# Working through a nanobody against riboflavin synthase

The target is riboflavin synthase from the PVC group, possibly a single domain of it: MFTGIVEETGEIISFAEGAESWRLVIRAERVLSDLGIGDSLACNGCCLTVVEIQGNQLSFDLLDETVRLTSLAGLQPGDLINLERSLAANGRFGGHVVSGHVDATGEILVFEERGKNHYLKIRTPAEFRQYLIYKGSIAIDGMSLTVAEVHDDSLAVWLIPHTLEITNLRNRRAGEIVNLEFDLLAKYVERMLAAKEQ

The starting binder is a 122-residue nanobody: QVQLQESGGGLVQAGDSLRLSCTTSGSTRRIFAMGWFRQAPGEEREFGASIIPGGSAYYADSVKGRFTISRDNAKNTVYLQMNSLKAEDTAVYYCAAGKSNRVRDVEAYDYWGQGTQVTVSS

A model of the two together, with the target as the first chain:
């Protein structure tokens, strides 16, 4: 369970295929302080299990399905990756409920400075449009963000400069693919309404 | 390591349909995106369409609604179905494969086929 508050960016070291799984290796700093083998870490919003720790490097094994359903395999050595440890019992709940189970990928359509802030517009799959709520929450690459605009095939959010400084957004460009997780509350509401109509 | 072979090009009339195929060989597990780009004489290569694992597809505005990219994983083949062809679609069409999530960017594609000519007469 995560909150969508990114703690730091890691750096992709390597991403290689194995016999039955893929091995992702990243460099990190802050999250290492209390992270152990078997712990969960959100990596661009995808919940991964730590399988190896060597110095400042973390390794994860990914299933083929995870590679297929997320943007992780499109990351290159040197790219930034958003990191968040699972919520500690004494931790702050600063964002919204983020499961770390990526629902879909989206495409950055517009990313530009507008005044003091930045505007980010993301193409979204049409089948997920009902989960987009004006002023609701969405996780984009593991960042809990407030939906400012809802369109038929896209959404937009506004970003303060601090968010760019602490996340992978400082190196993102239009045309790049991001992970999306829609708000769990919206999914439960949909299911409850569907059950009521039967 | 990755080799791409296009097929299906030819001469057609405006309004016709044409289906291009791109067969991949070699190690493709590290490939994130497969795409189709095109180049008219005297122009730079331009993005047409791309597809990533999981089936999400991306299109240039000029071809959206007329072209459909798809893939057959069992045959290691990516298709471009081109409908309602126009004279402006005349170009050499290139299949490309890339490791990066910059799915529209020609410079992000690492492997290229030799191209297949599509000519649309009015």
């Amino acid at each position: 369970m995560f909150t969508g508050i990114v703690e730091e960016t890691g750096e992709i070291i390597s991403f290689a295929e194995g016999a039955e799984s893929w091995r992702l290796v990243i460099r990190a700093e802050r999250v290492l302080s209390d992270l152990g083998i078997g712990d969960s870490l959100a990596c661009n919003g995808c919940c991964l299990t730590v399988v190896e720790i060597q110095g400042n490097q973390l390794s994860f094994d990914l299933l083929d399905e995870t590679v297929r359903l997320t943007s992780l395999a499109g990351l290159q050595p040197g790219d930034l990756i958003n990191l968040e440890r699972s919520l500690a019992a004494n931790g702050r709940f600063g964002g919204h409920v983020v499961s770390g189970h990526v629902d879909a990928t989206g495409e950055i359509l517009v990313f530009e400075e507008r005044g003091k802030n930045h505007y980010l517009k993301i193409r979204t799959p049409a089948e997920f449009r009902q989960y987009l709520i004006y002023k609701g929450s969405i996780a984009i690459d593991g960042m809990s963000l407030t939906v400012a605009e809802v369109h038929d095939d896209s959404l937009a959010v506004w970003l303060i400069p601090h968010t760019l400084e602490i996340t992978n957004l400082r190196n993102r460009r239009a045309g790049e693919i991001v992970n999306l997780e829609f708000d769990l509350l919206a999914k439960y509401v949909e299911r409850m309404l569907a059950a009521k109509e039967q | 390591q990755v080799q791409l072979q296009e097929s299906g090009g030819g001469l057609v009339q405006a309004g016709d349909s044409l289906r291009l195929s791109c067969t991949t060989s070699g190690s493709t597990r590290r490939i994130f995106a497969m795409g189709w780009f095109r180049q008219a004489p005297g122009e730079e290569r331009e993005f047409g369409a791309s597809i990533i694992p999981g089936g999400s597809a991306y299109y240039a505005d000029s071809v959206k609604g007329r072209f459909t990219i798809s893939r057959d994983n069992a045959k290691n083949t990516v298709y471009l179905q081109m409908n309602s062809l126009k004279a402006e679609d005349t170009a050499v069409y290139y299949c490309a494969a890339g490791k990066s999530n910059r799915v529209r960017d020609v410079e992000a594609y690492d492997y290229w086929g030799q191209g297949t000519q599509v000519t649309v007469s009015s």

The target site spans a helical stretch around Arg68 to Gly74, strand residues including Trp22, Thr105, Glu107 and Ile177, and nearby loops. Numbering is sequential along each chain and follows no antibody scheme.

None of these binders has been made or tested; their structures and binding effects are predictions. Each design changes the incumbent, the best binder so far.

## Design 1

Q: What do Ser100Asn and Arg104Leu do in the binder's CDR3 loop?

A: The design ranks far lower, and the starting binder stays. Ser100 only grazes the target, whereas Arg104 forms a salt bridge with target Glu107. Leucine cannot pair with that charge, a plausible cost, but the variant has no reliable pose to inspect.

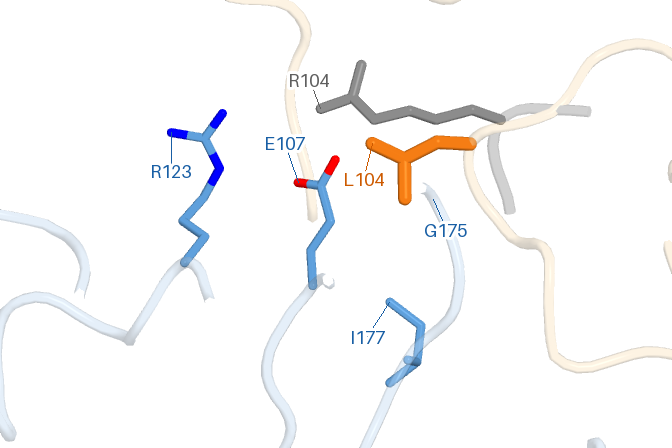
Arg104Leu, with the old side chain gray, the new one orange, and target Glu107, Arg123, Gly175 and Ile177 blue. Throughout, dashed lines are the polar contacts of just the one model drawn; the text follows the consensus of the predictions, so the two can differ.

## Design 2

Q: How do Lys99Leu and Asn101Leu fare in CDR3?

A: The pair is superior by the score and enters the incumbent. Position 99 keeps its backbone hydrogen bond to target Gln76. Asn101 lies against target Gly74 and Ile177 and bonds to both; Leu101 holds both through its backbone while resting on target Ser71, Gly74 and Glu176. Broader packing may explain the gain, though neither change is isolated.

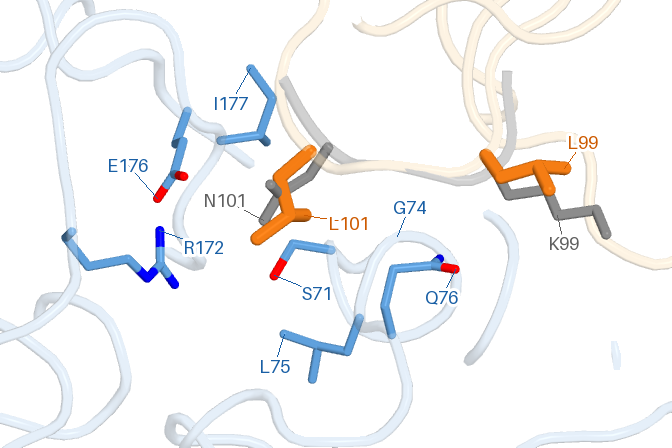
Asn101Leu and Lys99Leu near target Ser71, Gly74, Gln76, Glu176 and Ile177.

## Design 3

Q: What follows from Arg104Lys in CDR3?

A: The predicted effect is about neutral, so arginine stays. Lysine keeps the packing and salt bridge with target Glu107 and no longer sits near the like-charged target Arg123. Either positive side chain appears to serve.

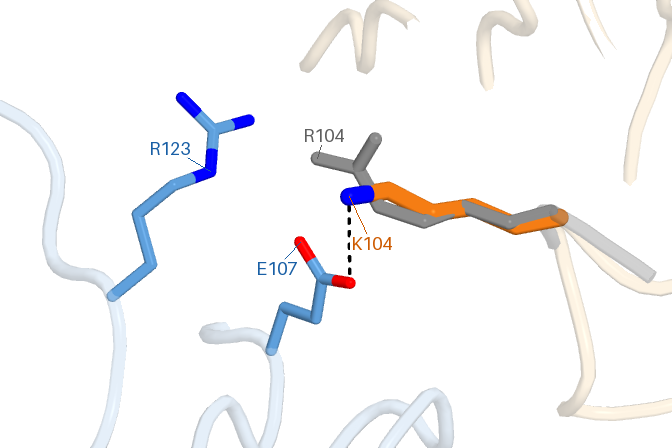
Arg104Lys beside target Glu107 and Arg123.

## Design 4

Q: What happens when Arg30Phe and Phe32Tyr in CDR1 join Ser100Leu in CDR3?

A: They are expected to hurt greatly and are dropped. Arg30 hydrogen-bonds to the target backbone at Phe15, Ala73 and Leu75, which a phenylalanine side chain cannot do. Phe32 covers target Ser71, Ala73, Gly74 and Ile177, while Ser100 makes little contact. With no dependable pose for the variant, the blame cannot be divided.

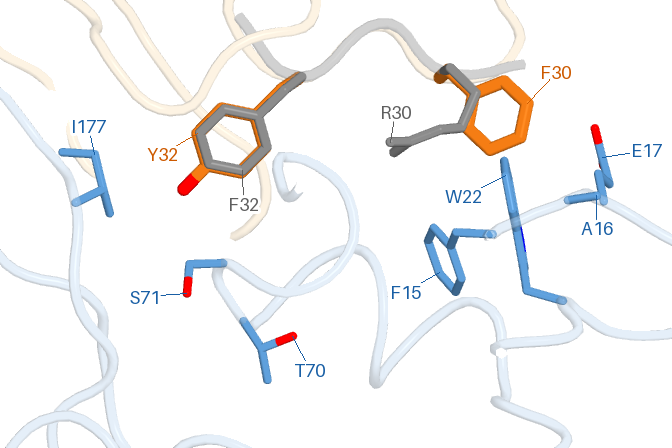
Phe32Tyr and Arg30Phe near target Phe15, Trp22, Ser71 and Ile177.

## Design 5

Q: Where does Leu99Asp in CDR3 rank?

A: It ranks lower, and leucine remains. Leu99 bonds to target Gln76 through its backbone; aspartate also bonds to Gln76, and binder Leu101 gains contact with target Leu75 and Ile177. These contacts do not explain the decline.

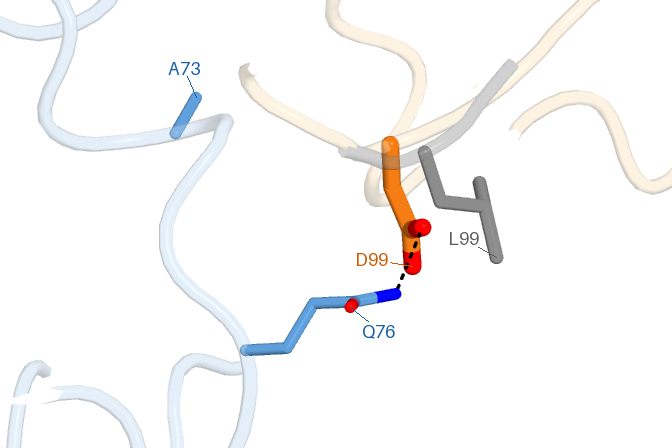
Leu99Asp beside target Ala73 and Gln76.

## Design 6

Q: What comes of Arg30Ala in CDR1 with Gly54Gln and Tyr58Phe in CDR2?

A: The design ranks about level, leaving the incumbent in place. Alanine gives up Arg30's bonds to the target backbone. Gly54's backbone bond to target Arg68 gives way to Gln54's packing and hydrogen bonds with target Leu69 and Thr105. Phe58, like tyrosine, lies against target Glu107 and Ile177. Gains and losses may cancel.

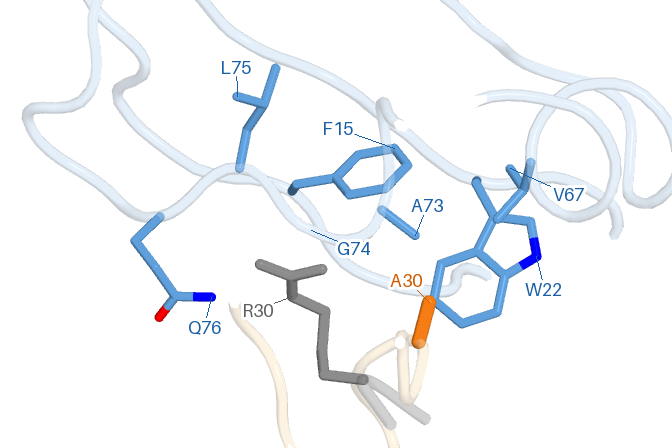
Arg30Ala near target Phe15, Trp22, Ala73 and Leu75.

## Design 7

Q: How does Ser100Asp in CDR3 compare?

A: It is inferior by the score and is set aside. Both residues merely brush target Gly74 and Gln76, and binder Leu101 gains contact with target Leu75, so the contacts offer no clear cause. Serine may suit the loop's shape better.

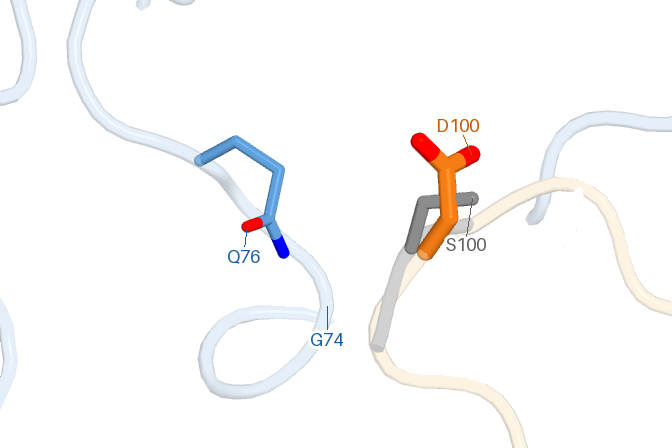
Ser100Asp beside target Gly74 and Gln76.

## Design 8

Q: What is the effect of Phe32Tyr in CDR1 with Arg104Phe in CDR3?

A: The predicted effect is strongly negative, and neither is kept. Tyr32 meets the same target residues as Phe32. Phe104 touches target Glu107 and Gly175 but loses the salt bridge. That loss is a likely cause, although tyrosine's added hydroxyl could also carry a cost.

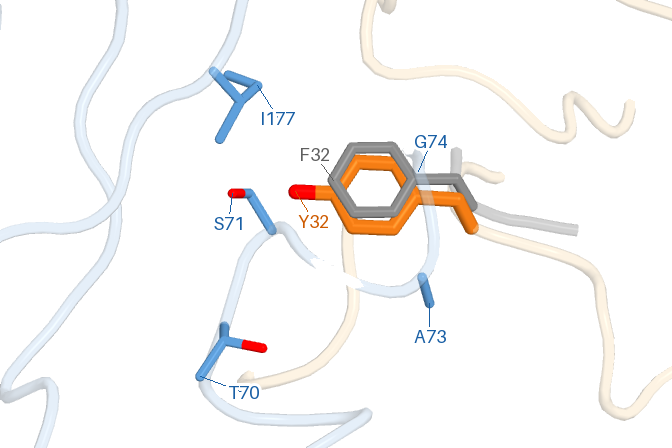
Phe32Tyr near target Ser71, Ala73, Gly74 and Ile177.

## Design 9

Q: What does Ile52Tyr do in CDR2?

A: This change is expected to hurt badly, so isoleucine stays. Ile52 lightly touches target Thr105 and Ile177, and the variant cannot be placed with confidence. Light contact need not mean spare room: the larger ring may not fit.

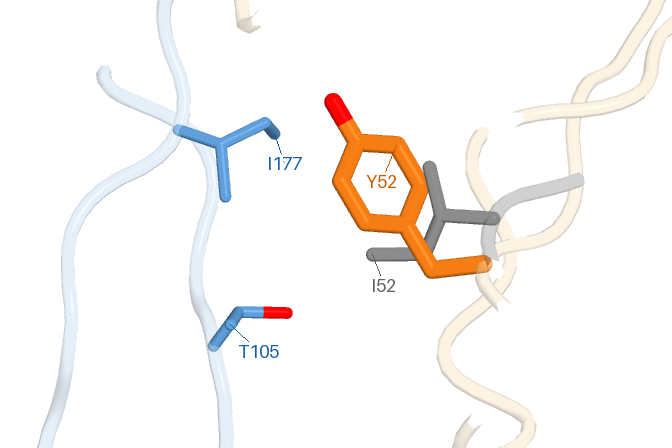
Ile52Tyr beside target Thr105 and Ile177.

## Design 10

Q: How does Gly54Asn fare in CDR2?

A: It ranks far higher and becomes the incumbent. Asparagine preserves glycine's backbone bond with target Arg68, while adding packing against target Leu69 and a hydrogen bond to target Thr105. The short amide seems to reach new partners without sacrificing the old one. Glutamine in design 6 also reaches them but lacks the Arg68 bond, albeit alongside other changes.

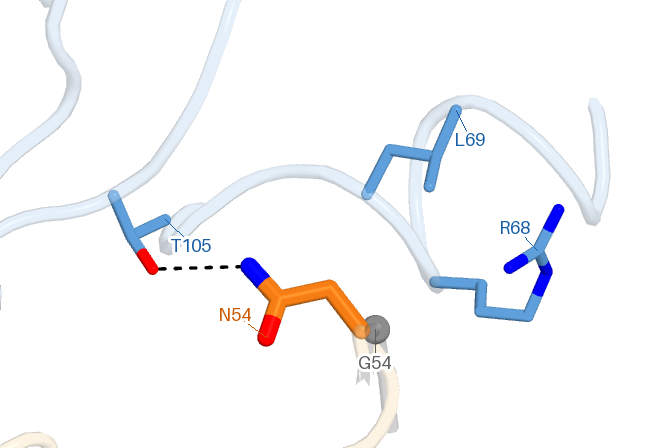
Gly54Asn with target Arg68, Leu69 and Thr105.

## Design 11

Q: What follows from Ala57Thr in CDR2?

A: The two designs are roughly equal by the score, and alanine stays. Neither residue holds a steady contact with the target, which fits the result, although binder Arg30 picks up a bond to the backbone of target Ala73.

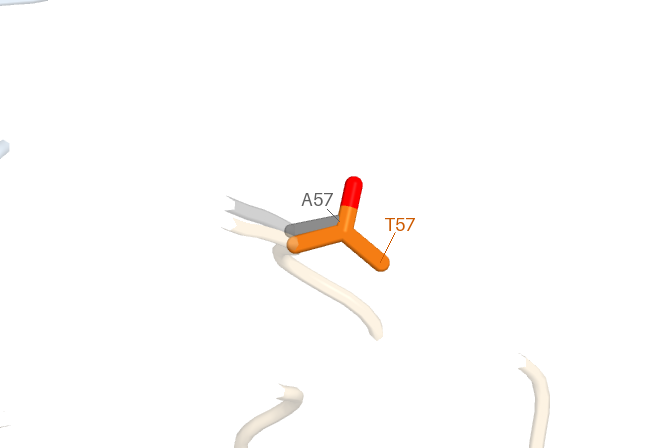
Ala57Thr, with no target residue near enough to draw.

## Design 12

Q: Where do Arg30Thr and Phe32His in CDR1 leave the binder?

A: It ranks lower, so the incumbent stands. Arg30 now leans on target Trp22, which threonine scarcely reaches. His32 keeps phenylalanine's contacts with target Ala73, Gly74 and Ile177 but loses target Ser71. Thinner packing at either position could be responsible.

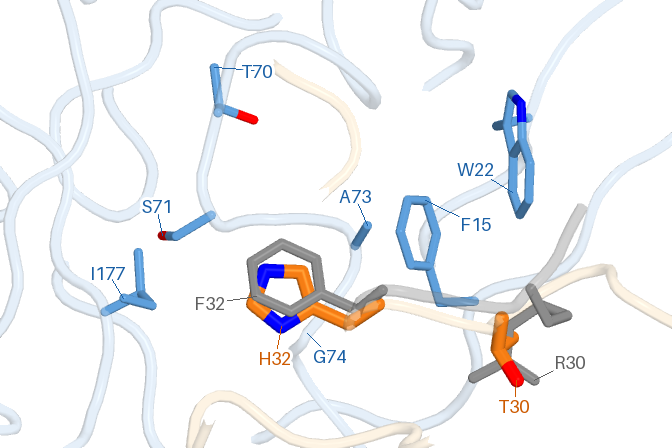
Phe32His and Arg30Thr near target Trp22, Ser71, Ala73 and Ile177.

## Design 13

Q: What happens with Phe32Tyr in CDR1 and Arg104Glu in CDR3?

A: The pair is far inferior by the score and is discarded. No trustworthy pose emerges. Glutamate would put a negative charge opposite target Glu107, arginine's salt-bridge partner, so repulsion is plausible. Tyr32's share again remains unknown.

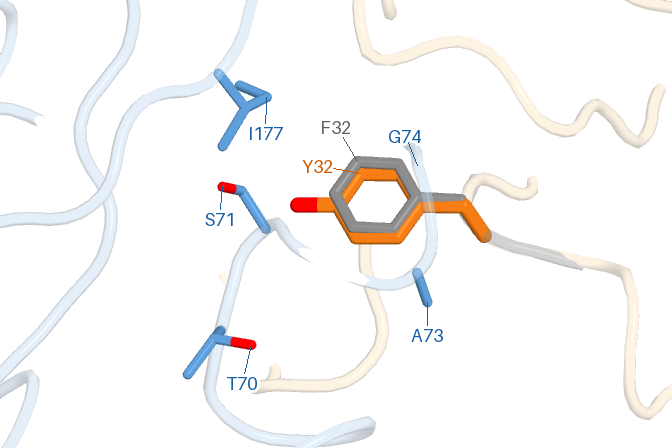
Phe32Tyr, laid onto the earlier design's pose, near target Ser71, Ala73, Gly74 and Ile177.

## Design 14

Q: What comes of Ala33Val in CDR1 with Val103Ile and Tyr109Phe in CDR3?

A: Together they are expected to help, and all three join the incumbent. Ile103 retains valine's backbone bond with target Gly175 and contact with target Ile177, and the larger side chain also reaches target Glu107. Positions 33 and 109 make no lasting target contact before or after. The extra packing may matter, but so may effects within the binder.

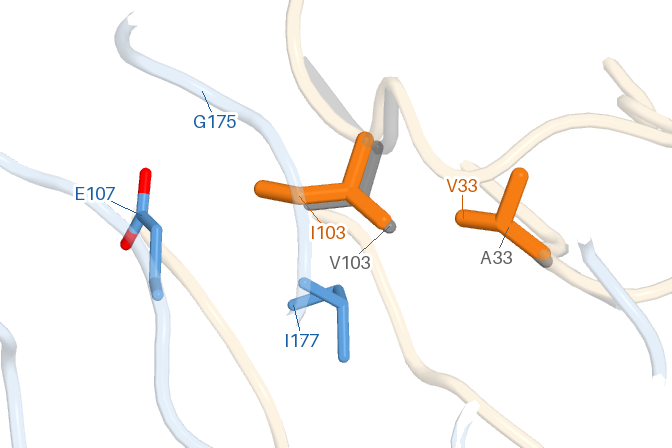
Val103Ile and Ala33Val with target Glu107, Gly175 and Ile177.

## Design 15

Q: How does Pro53Ser in CDR2 compare?

A: The ranking hardly moves, and proline stays. Both residues rest against target Arg68. Serine adds a hydrogen bond to that residue's backbone, but binder Arg104 loses its packing against target Glu107, perhaps an even trade.

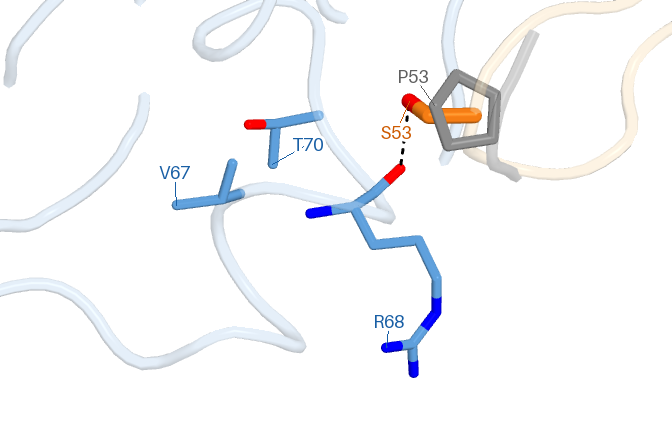
Pro53Ser beside target Val67, Arg68 and Thr70.

## Design 16

Q: What do Phe32Leu, Pro53Ser and Ser100Val, one in each CDR, do together?

A: Their predicted effect is sharply negative, and the incumbent holds. Of Phe32's target partners, leucine keeps only Ala73. Ser53 again bonds to target Arg68, and Val100 just skims target Gln76. Binder Arg29 and Arg30 lose contact with target Trp22, while new contacts arise elsewhere, including a salt bridge from binder Lys64 to target Asp153. Since Pro53Ser alone is neutral, a loosened CDR1 is a reasonable suspect, though Val100 may contribute.

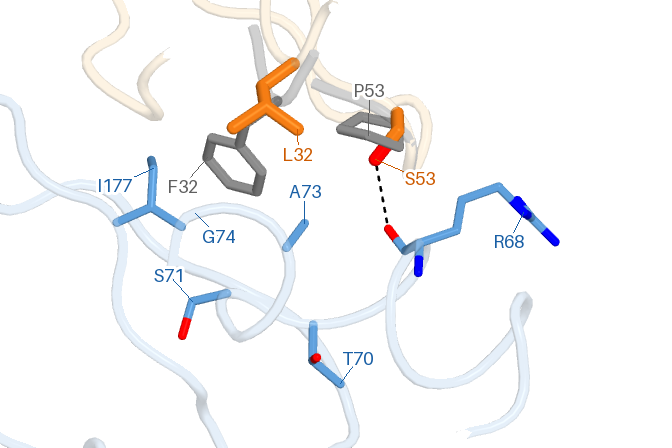
Phe32Leu and Pro53Ser near target Arg68, Ser71, Ala73 and Ile177.

## What this target wants

The best binder is design 14, which ranks far higher than the start and has a confidently predicted interface. It carries Ala33Val, Gly54Asn, Lys99Leu, Asn101Leu, Val103Ile and Tyr109Phe.

Its sequence is: QVQLQESGGGLVQAGDSLRLSCTTSGSTRRIFVMGWFRQAPGEEREFGASIIPNGSAYYADSVKGRFTISRDNAKNTVYLQMNSLKAEDTAVYYCAAGLSLRIRDVEAFDYWGQGTQVTVSS

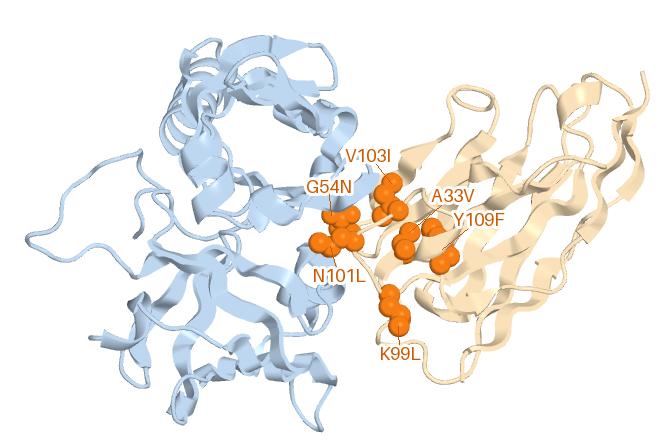
The final complex, with the target pale blue, the binder pale orange and side chains that differ from the start as orange spheres.

The predictions most clearly favor a short amide at binder position 54, reaching target Leu69 and Thr105 while the backbone holds target Arg68. In CDR3 they favor aliphatic Leu101 and Ile103, which combine packing with backbone hydrogen bonds, and a positive charge at 104 facing target Glu107. In CDR1 they favor keeping Phe32 over target Ser71, Ala73 and Gly74, with Arg29 and Arg30 against target Trp22. Much of this evidence comes from combined changes, and Arg29 is never varied.

The predictions disfavor tyrosine at binder position 52 and aspartate at 99 or 100. Every design that replaces Phe32 or removes the positive charge at 104 also ranks lower, though always with other changes present.